# Designing a minibinder for a TonB C-terminal domain-containing protein from Bacteroidota

Target sequence: MSDGEYMDTTSGNNEQCKEVNTYYYSVGGKYPESSSSLLKEAQIFLEKNSKTYSNNGYITFRFRINCDGKMMKKVQVLQTDENYKTNHFDKMFVNELFSFIKILDKWKIAKTKKDEPYSYITFITFKIKNGKVINIIP

Starting binder: MRRLLRRLRGKKRRIGRVLERYVERRAEEEDVDPLAIALHILSGFVYGDDPAEVFSPDDPDVDPEELEENREDVIEVVRELLRELEARQ

Here is the predicted structure of the unmutated complex.
Amino acid sequence: MSDGEYMDTTSGNNEQCKEVNTYYYSVGGKYPESSSSLLKEAQIFLEKNSKTYSNNGYITFRFRINCDGKMMKKVQVLQTDENYKTNHFDKMFVNELFSFIKILDKWKIAKTKKDEPYSYITFITFKIKNGKVINIIP
Amino acid sequence: MRRLLRRLRGKKRRIGRVLERYVERRAEEEDVDPLAIALHILSGFVYGDDPAEVFSPDDPDVDPEELEENREDVIEVVRELLRELEARQ
Repeated sequence: MSDGEYMDTTSGNNEQCKEVNTYYYSVGGKYPESSSSLLKEAQIFLEKNSKTYSNNGYITFRFRINCDGKMMKKVQVLQTDENYKTNHFDKMFVNELFSFIKILDKWKIAKTKKDEPYSYITFITFKIKNGKVINIIP
Repeated sequence: MRRLLRRLRGKKRRIGRVLERYVERRAEEEDVDPLAIALHILSGFVYGDDPAEVFSPDDPDVDPEELEENREDVIEVVRELLRELEARQ
């Protein structure tokens, strides 16, 4: 897989939301769970699959939250080694992490001063060691 | 691990200092790990986001036009910054 890889999702698409290329922290849109809480949830979720993986590095999901608080169509995946250079993890492992991301449903809905909803960009980064998630960076 | 930003020269070193200050300031303001802010910048530049939209519109140090003109250098510099930030942990 190359840098900038996409994963499509059909949930949360709302063509009537205006896209604004602003990042979540500019709209107070930080996901409302702590990194340690998200980590525990992800580890429990991944334990449901008995597969073993061995890669190290970082997997960063970048996606939009639409005006109904759901992920929009395109999710971009940056995959790197421990030195932040291009790397690729097992596709099934990446898909497992994506499945976990899709269950996150506490995203804030961003609104203008005129109370008009708009979409924003957010990120979730997984630090991977020996095929296991050892940290989540919201 | 060597101090990777000090190995940068000229334009890249200047960009590195600007981005390091931005990352640290933004991380403090948002109460997030500075590693996260740097990864967001890396992701934005890899995906072709407009630098004027990646950074705070009123940031005193960031010149979005300069960063746009130097996208490949920015990507290289952010990777070096990420290595330095991780080494501090």

All structures here are computed, and every effect on binding is judged from those predicted complexes rather than measured.

## Helix 2 and the loop after helix 3

What happens when the starting binder receives the replacements E30D+L42I?

Result: Predicted affinity is about the same, and the starting design is kept. In helix 2, the shorter D30 keeps the charge of E30 and still rests against target Y25. In helix 3, I42 gives up the contact L42 makes with target L78, so that contact seems dispensable.

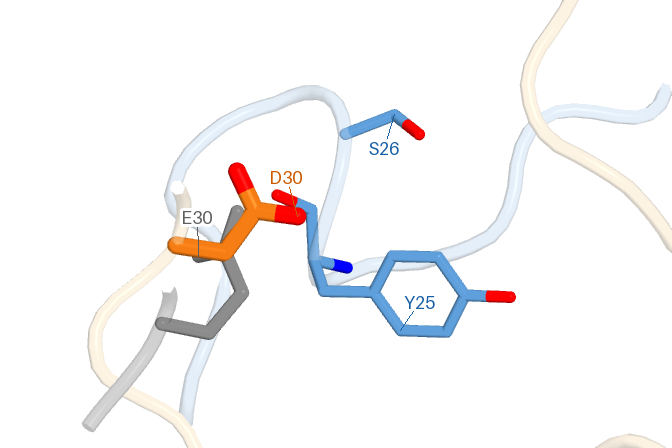
E30D near target Y25 and S26, with the old side chain in gray, the new one in orange and target residues in blue, as in all close-ups. Each close-up shows one of several predicted models, with close polar atoms joined by dashes; the text counts only contacts that most of the models share.

How does the binder respond to Y22F+E53V?

Result: This variant ranks higher and becomes the best design so far. F22 in helix 2 settles against target Y25, whereas Y22 has no steady partner. In the loop, V53 trades a hydrogen bond to target N21 for packing against both N21 and Y23. Binder H40 also gains hydrogen bonds to target Y24 and T125. More nonpolar contact with the tyrosines may help, though neither replacement can be credited alone.

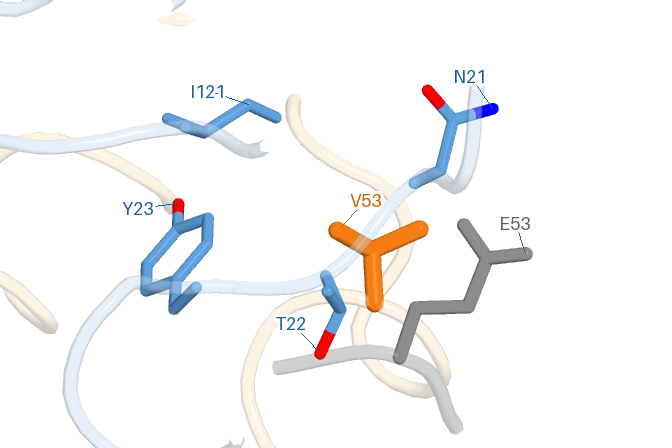
E53V beside target N21, T22, Y23 and I121.

What does V53L+R83S do to the best design so far?

Result: Predicted affinity is lower, so the pair is dropped. The binder shifts, and L53 makes a backbone hydrogen bond to target Y23 in place of valine's packing. In helix 4, the short S83 loses arginine's hydrogen bond to the target N83 backbone and its contact with Y84. These losses may outweigh removing a positive charge near target K85.

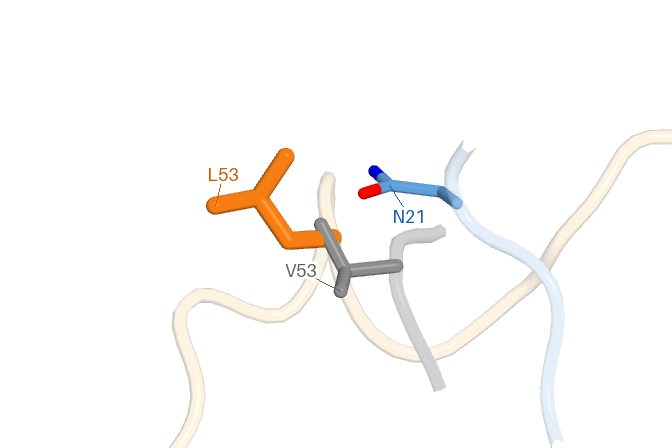
V53L near target N21, with the old binder overlaid on the new pose.

## Helices 2 and 4 and the loops

What is the effect of F22V+L82Y?

Result: The variant is predicted to bind much more weakly and is set aside. V22 no longer reaches target Y25. In helix 4, Y82 adds target Y58 and T125 to leucine's contact with Y84, but the pose changes and binder L39 loses Y58 and Y84. The larger ring may be displacing that neighbor.

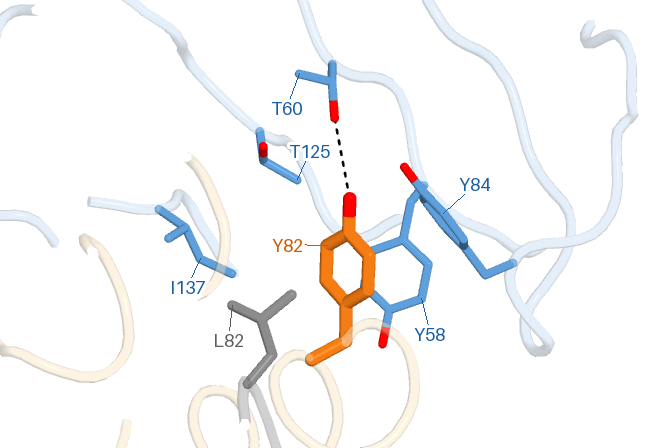
L82Y among target Y58, T60, Y84, T125 and I137, with the old binder overlaid on the new pose.

How does the same tyrosine fare in R26V+L82Y?

Result: This pair also underperforms badly in silico and is discarded. V26 in helix 2 still touches target Y25 but lacks arginine's hydrogen bond to target S26. Y82 again occupies target Y58 and Y84 while binder L39 loses both in a shifted pose. The repetition suggests crowding, although L82Y is never tested alone.

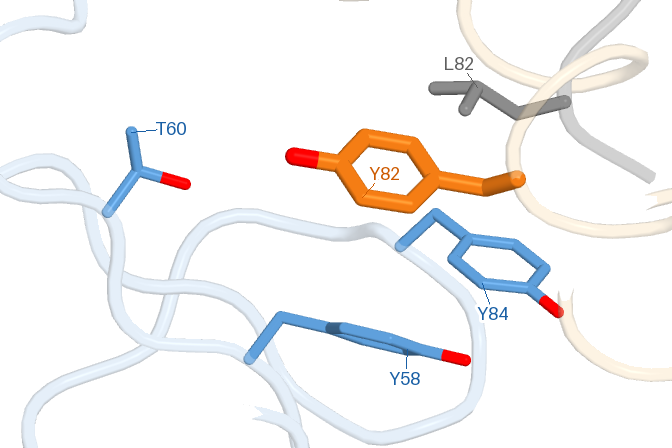
L82Y with target Y58, T60 and Y84.

What follows from F22V+V53Q?

Result: The variant ranks far lower and is not kept. V22 again leaves target Y25, and the binder moves. The polar Q53 forms a hydrogen bond with target N21 but abandons Y23, much like the original glutamate. Covering that ring may be worth more than the hydrogen bond.

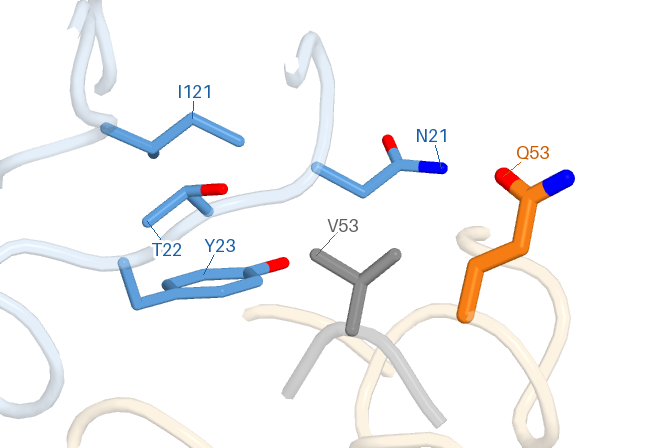
V53Q beside target N21, T22, Y23 and I121.

What comes of R26S+R79K?

Result: Binding is predicted to be weaker, and both arginines stay. Serine at binder position 26 only grazes target Y25 and loses the hydrogen bond to target S26. In helix 4, K79 lies against target N83 and Y84 in an altered pose, without arginine's hydrogen bond to the Y84 backbone. Lysine preserves the charge but perhaps not the geometry.

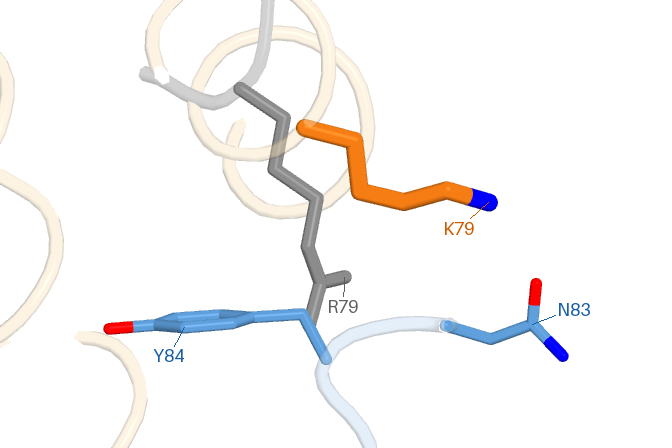
R79K near target N83 and Y84, with the old binder overlaid on the new pose.

How does helix 2 take R26H+E30Y?

Result: The variant ranks lower and is dropped. H26 holds neither of arginine's partners, target Y25 and S26. Y30 contacts both, where glutamate touches only Y25, but binder F22 comes off Y25. The new ring apparently fails to make up for what its neighbors lose.

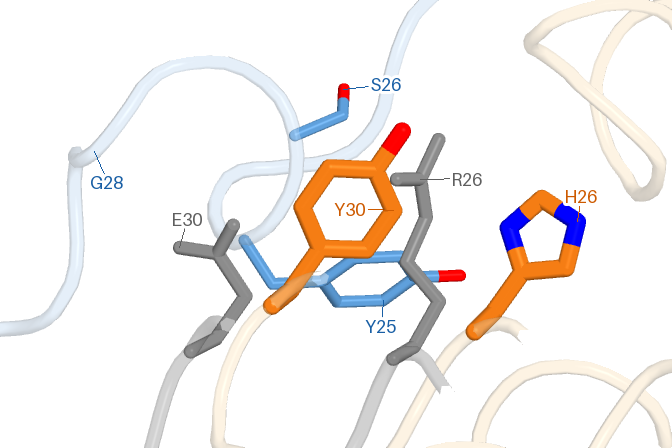
E30Y and R26H near target Y25, S26 and G28.

## Helix 3 and its flanking loops

What happens with two smaller residues, S43G+V53S?

Result: Predicted affinity falls, so neither is retained. In helix 3, serine sits against target L78 and F123, while G43 only brushes L78. In the loop, S53 keeps little of valine's contact with target N21 and Y23. Both replacements probably leave space unfilled, and glycine may also loosen the helix.

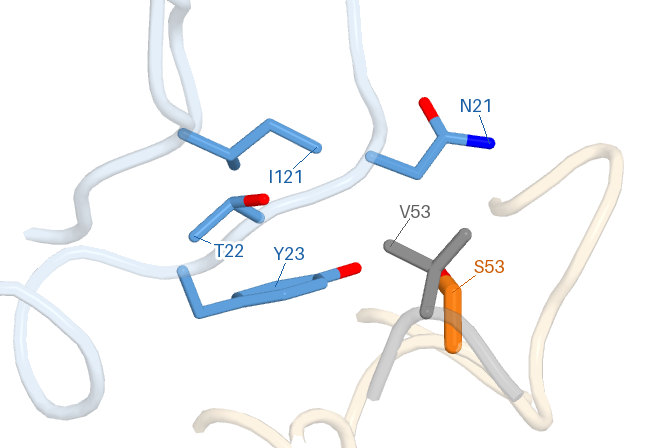
V53S beside target N21, T22, Y23 and I121.

How does V54Y+R79Q compare with the best design so far?

Result: It is predicted to bind far more weakly and is rejected. In the loop, Y54 keeps valine's contacts with target Y23 and the Y25 backbone, adding F123 and a hydrogen bond to R62. Q79 leaves target Y84 and K85 for N83, and the binder repositions. Losing the hold on Y84 or accommodating the new ring could each be responsible.

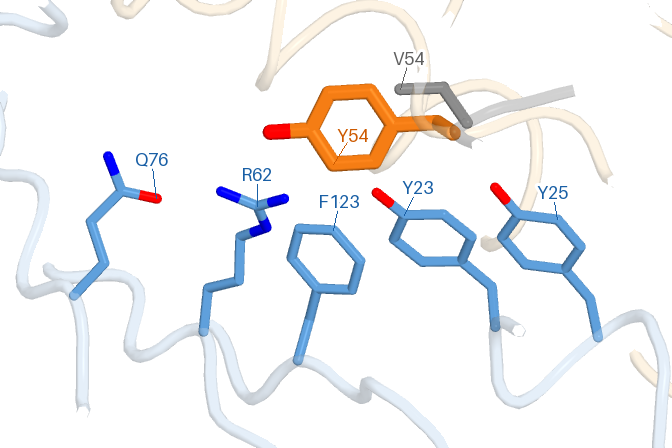
V54Y among target Y23, Y25, R62, Q76 and F123.

What does Y47T+S56T change?

Result: The variant underperforms in silico and is not carried forward. Y47 in helix 3 spans target R62, Q76, V77 and L78, with a hydrogen bond to the V77 backbone. T47 reaches only L78, probably too little of this broad patch. As the pose shifts, loop residue T56 exchanges serine's backbone hydrogen bond to target S26 for contacts with N21 and Y23.

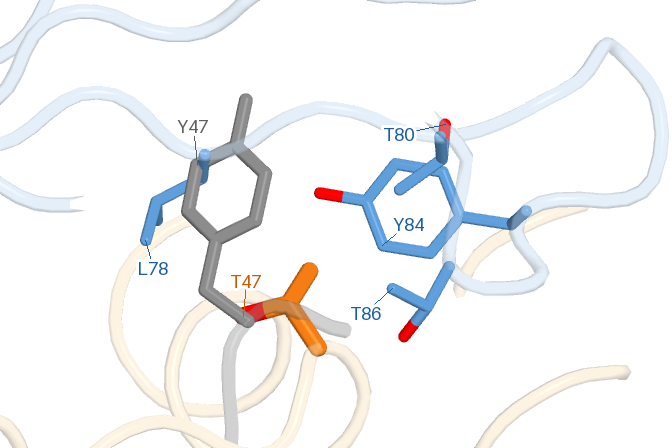
Y47T near target L78, T80, Y84 and T86, with the old binder overlaid on the new pose.

What is the outcome of L39E+V53S?

Result: It ranks far lower and is discarded. Binder L39 in helix 3 lies against target Y58 and Y84, and V53 against N21 and Y23, but this variant cannot be placed reliably, so its contacts are unknown. V53S still allows a pose when paired with S43G, which casts suspicion on burying glutamate among the tyrosines.

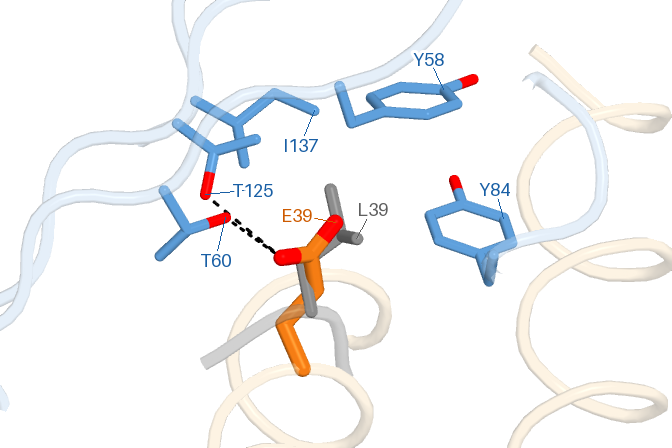
L39E with target Y58, T60, Y84, T125 and I137.

How do the polar replacements V32S+I41E fare?

Result: Predicted affinity is much lower, and the pair is dropped. S32, in the loop before helix 3, loses valine's contact with target K30. E41 packs and forms a hydrogen bond with target Y25, which isoleucine hardly touches. However, the binder moves and its L39 leaves target Y58 and Y84, possibly costing more than the new bond provides.

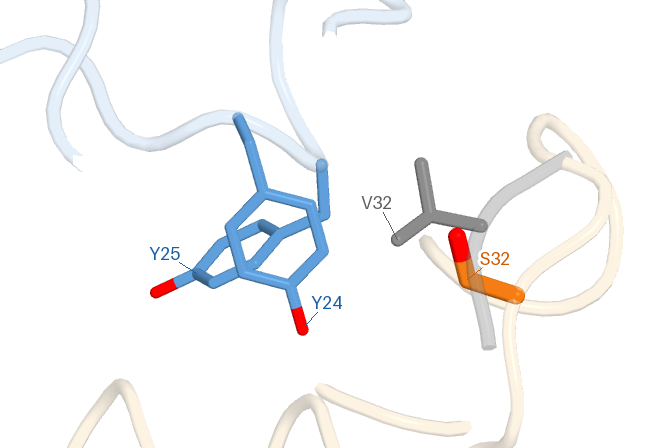
V32S near target Y24 and Y25, with the old binder overlaid on the new pose.

What do L35F+Y47R do in helix 3?

Result: The variant ranks much lower and is set aside. F35 loses even the faint contacts leucine makes with target Y58, Y84 and I137. In the changed pose, R47 retains only target L78. A positive charge may be a poor match for a patch that includes target R62.

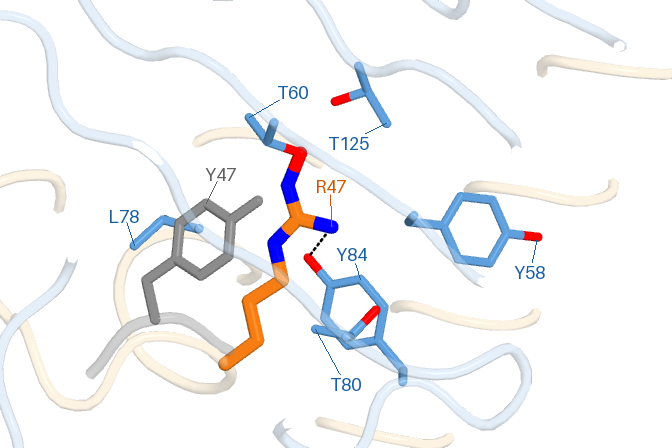
Y47R near target Y58, T60, L78, T80, Y84 and T125, with the old binder overlaid on the new pose.

What about Y47Q+R83K?

Result: Modelled binding is far weaker, so neither replacement stays. The pose shifts, with Q47 keeping target R62 and L78 but losing Q76 and V77. K83 lacks arginine's contacts with target N83 and Y84. Every non-aromatic residue tried so far at position 47 covers less surface, suggesting that the ring matters.

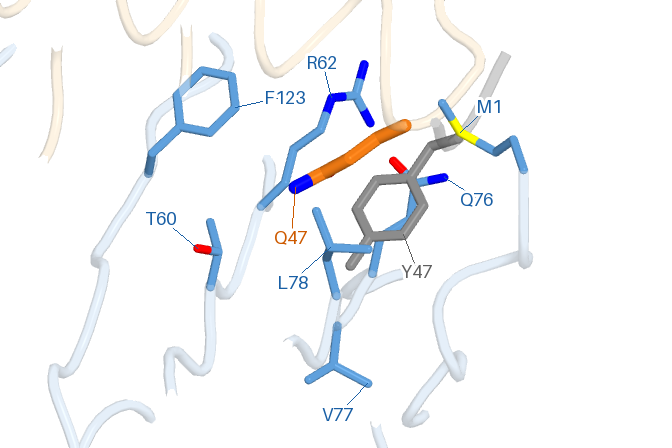
Y47Q among target M1, T60, R62, Q76, V77, L78 and F123.

How does the design respond to S43D+Y47F?

Result: It is predicted to bind more tightly and becomes the best design so far. F47 keeps a ring against target R62, Q76 and L78 and adds F123, despite losing the hydrogen bond to V77. D43 preserves serine's packing on target L78 and F123. Tyrosine's hydroxyl therefore seems unnecessary, though the gain cannot be divided between the two replacements.

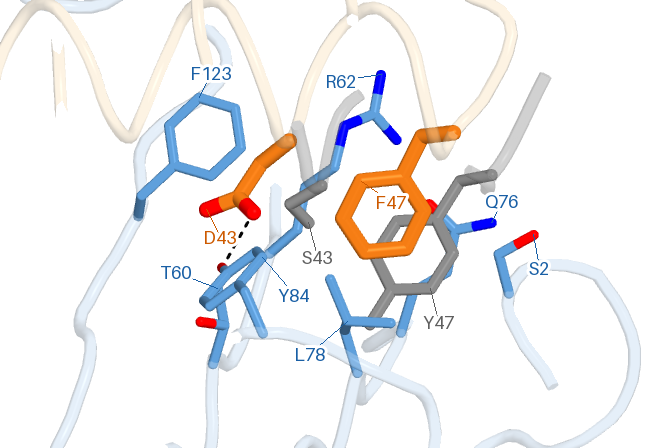
Y47F and S43D among target S2, T60, R62, Q76, L78, Y84 and F123.

What does F22V+L39K do on this background?

Result: The variant outperforms the best design so far in silico, and both replacements are kept. V22 loses target Y25. K39 retains leucine's current contacts with target Y84, T125 and I137, regains Y58 and adds a hydrogen bond to T60. Lysine's hydrocarbon stem can pack like leucine while its tip reaches a polar partner, making it the likelier source of the gain. F22V also occurs in two much lower-ranking variants, so it is evidently not harmful in every setting.

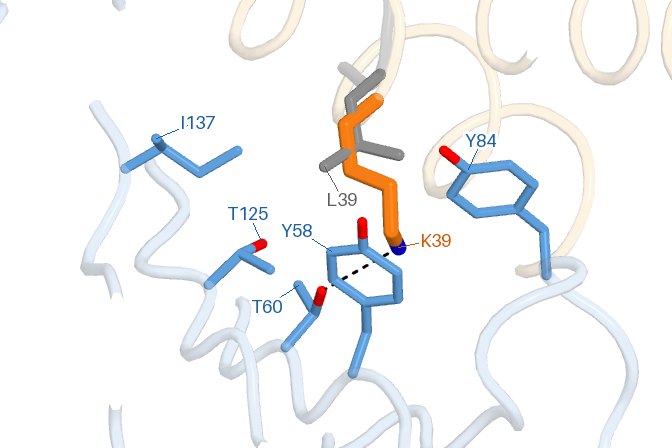
L39K with target Y58, T60, Y84, T125 and I137.

## The assembled interface

This variant is the best overall. It carries Y22V+L39K+S43D+Y47F+E53V relative to the start, ranks far higher, and has a confidently predicted interface.

Final binder: MRRLLRRLRGKKRRIGRVLERVVERRAEEEDVDPLAIAKHILDGFVFGDDPAVVFSPDDPDVDPEELEENREDVIEVVRELLRELEARQ

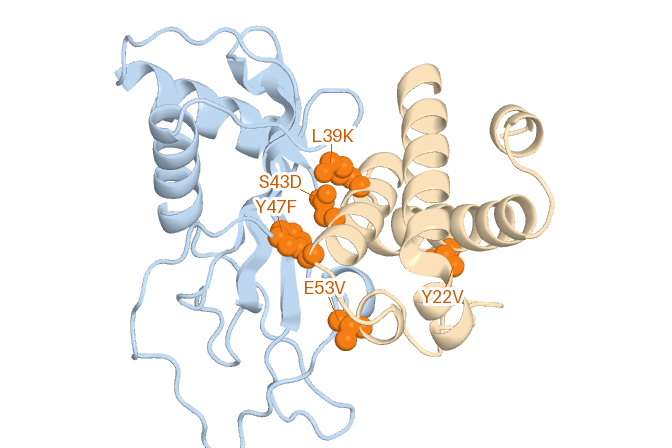
The whole final complex, with the target in pale blue, the binder in pale orange and side chains that differ from the start as orange spheres.

## What this target wants from a binder

The predictions favor a helix 3 that covers the target's strands with side chains combining packing and polar contacts. K39 lies along target Y58, Y84, T125 and I137, and both it and D43 form hydrogen bonds to target T60. H40 bonds to target Y24 and T125. Position 47 is best served by an aromatic ring spanning target R62, Q76, L78 and F123.

In the following loop, the models favor a compact nonpolar V53 against target N21 and Y23, while D49 forms a salt bridge with target R62. In helix 2, the long R26 and E30 lie against target Y25, and position 22 need not touch the target. Helix 4 holds target Y84 through R79, the moderately sized L82 and E86, which also pairs with target K127.

The predictions disfavor variants with a non-aromatic residue at 47, tyrosine at 82, glutamate at 39, glycine at 43, a polar or larger residue at 53, or a replacement for arginine at 26, 79 or 83. Since all replacements come in pairs, these preferences are inferences. Extra contacts at one position are not enough on their own, as every variant that shifts the binder's pose ranks lower.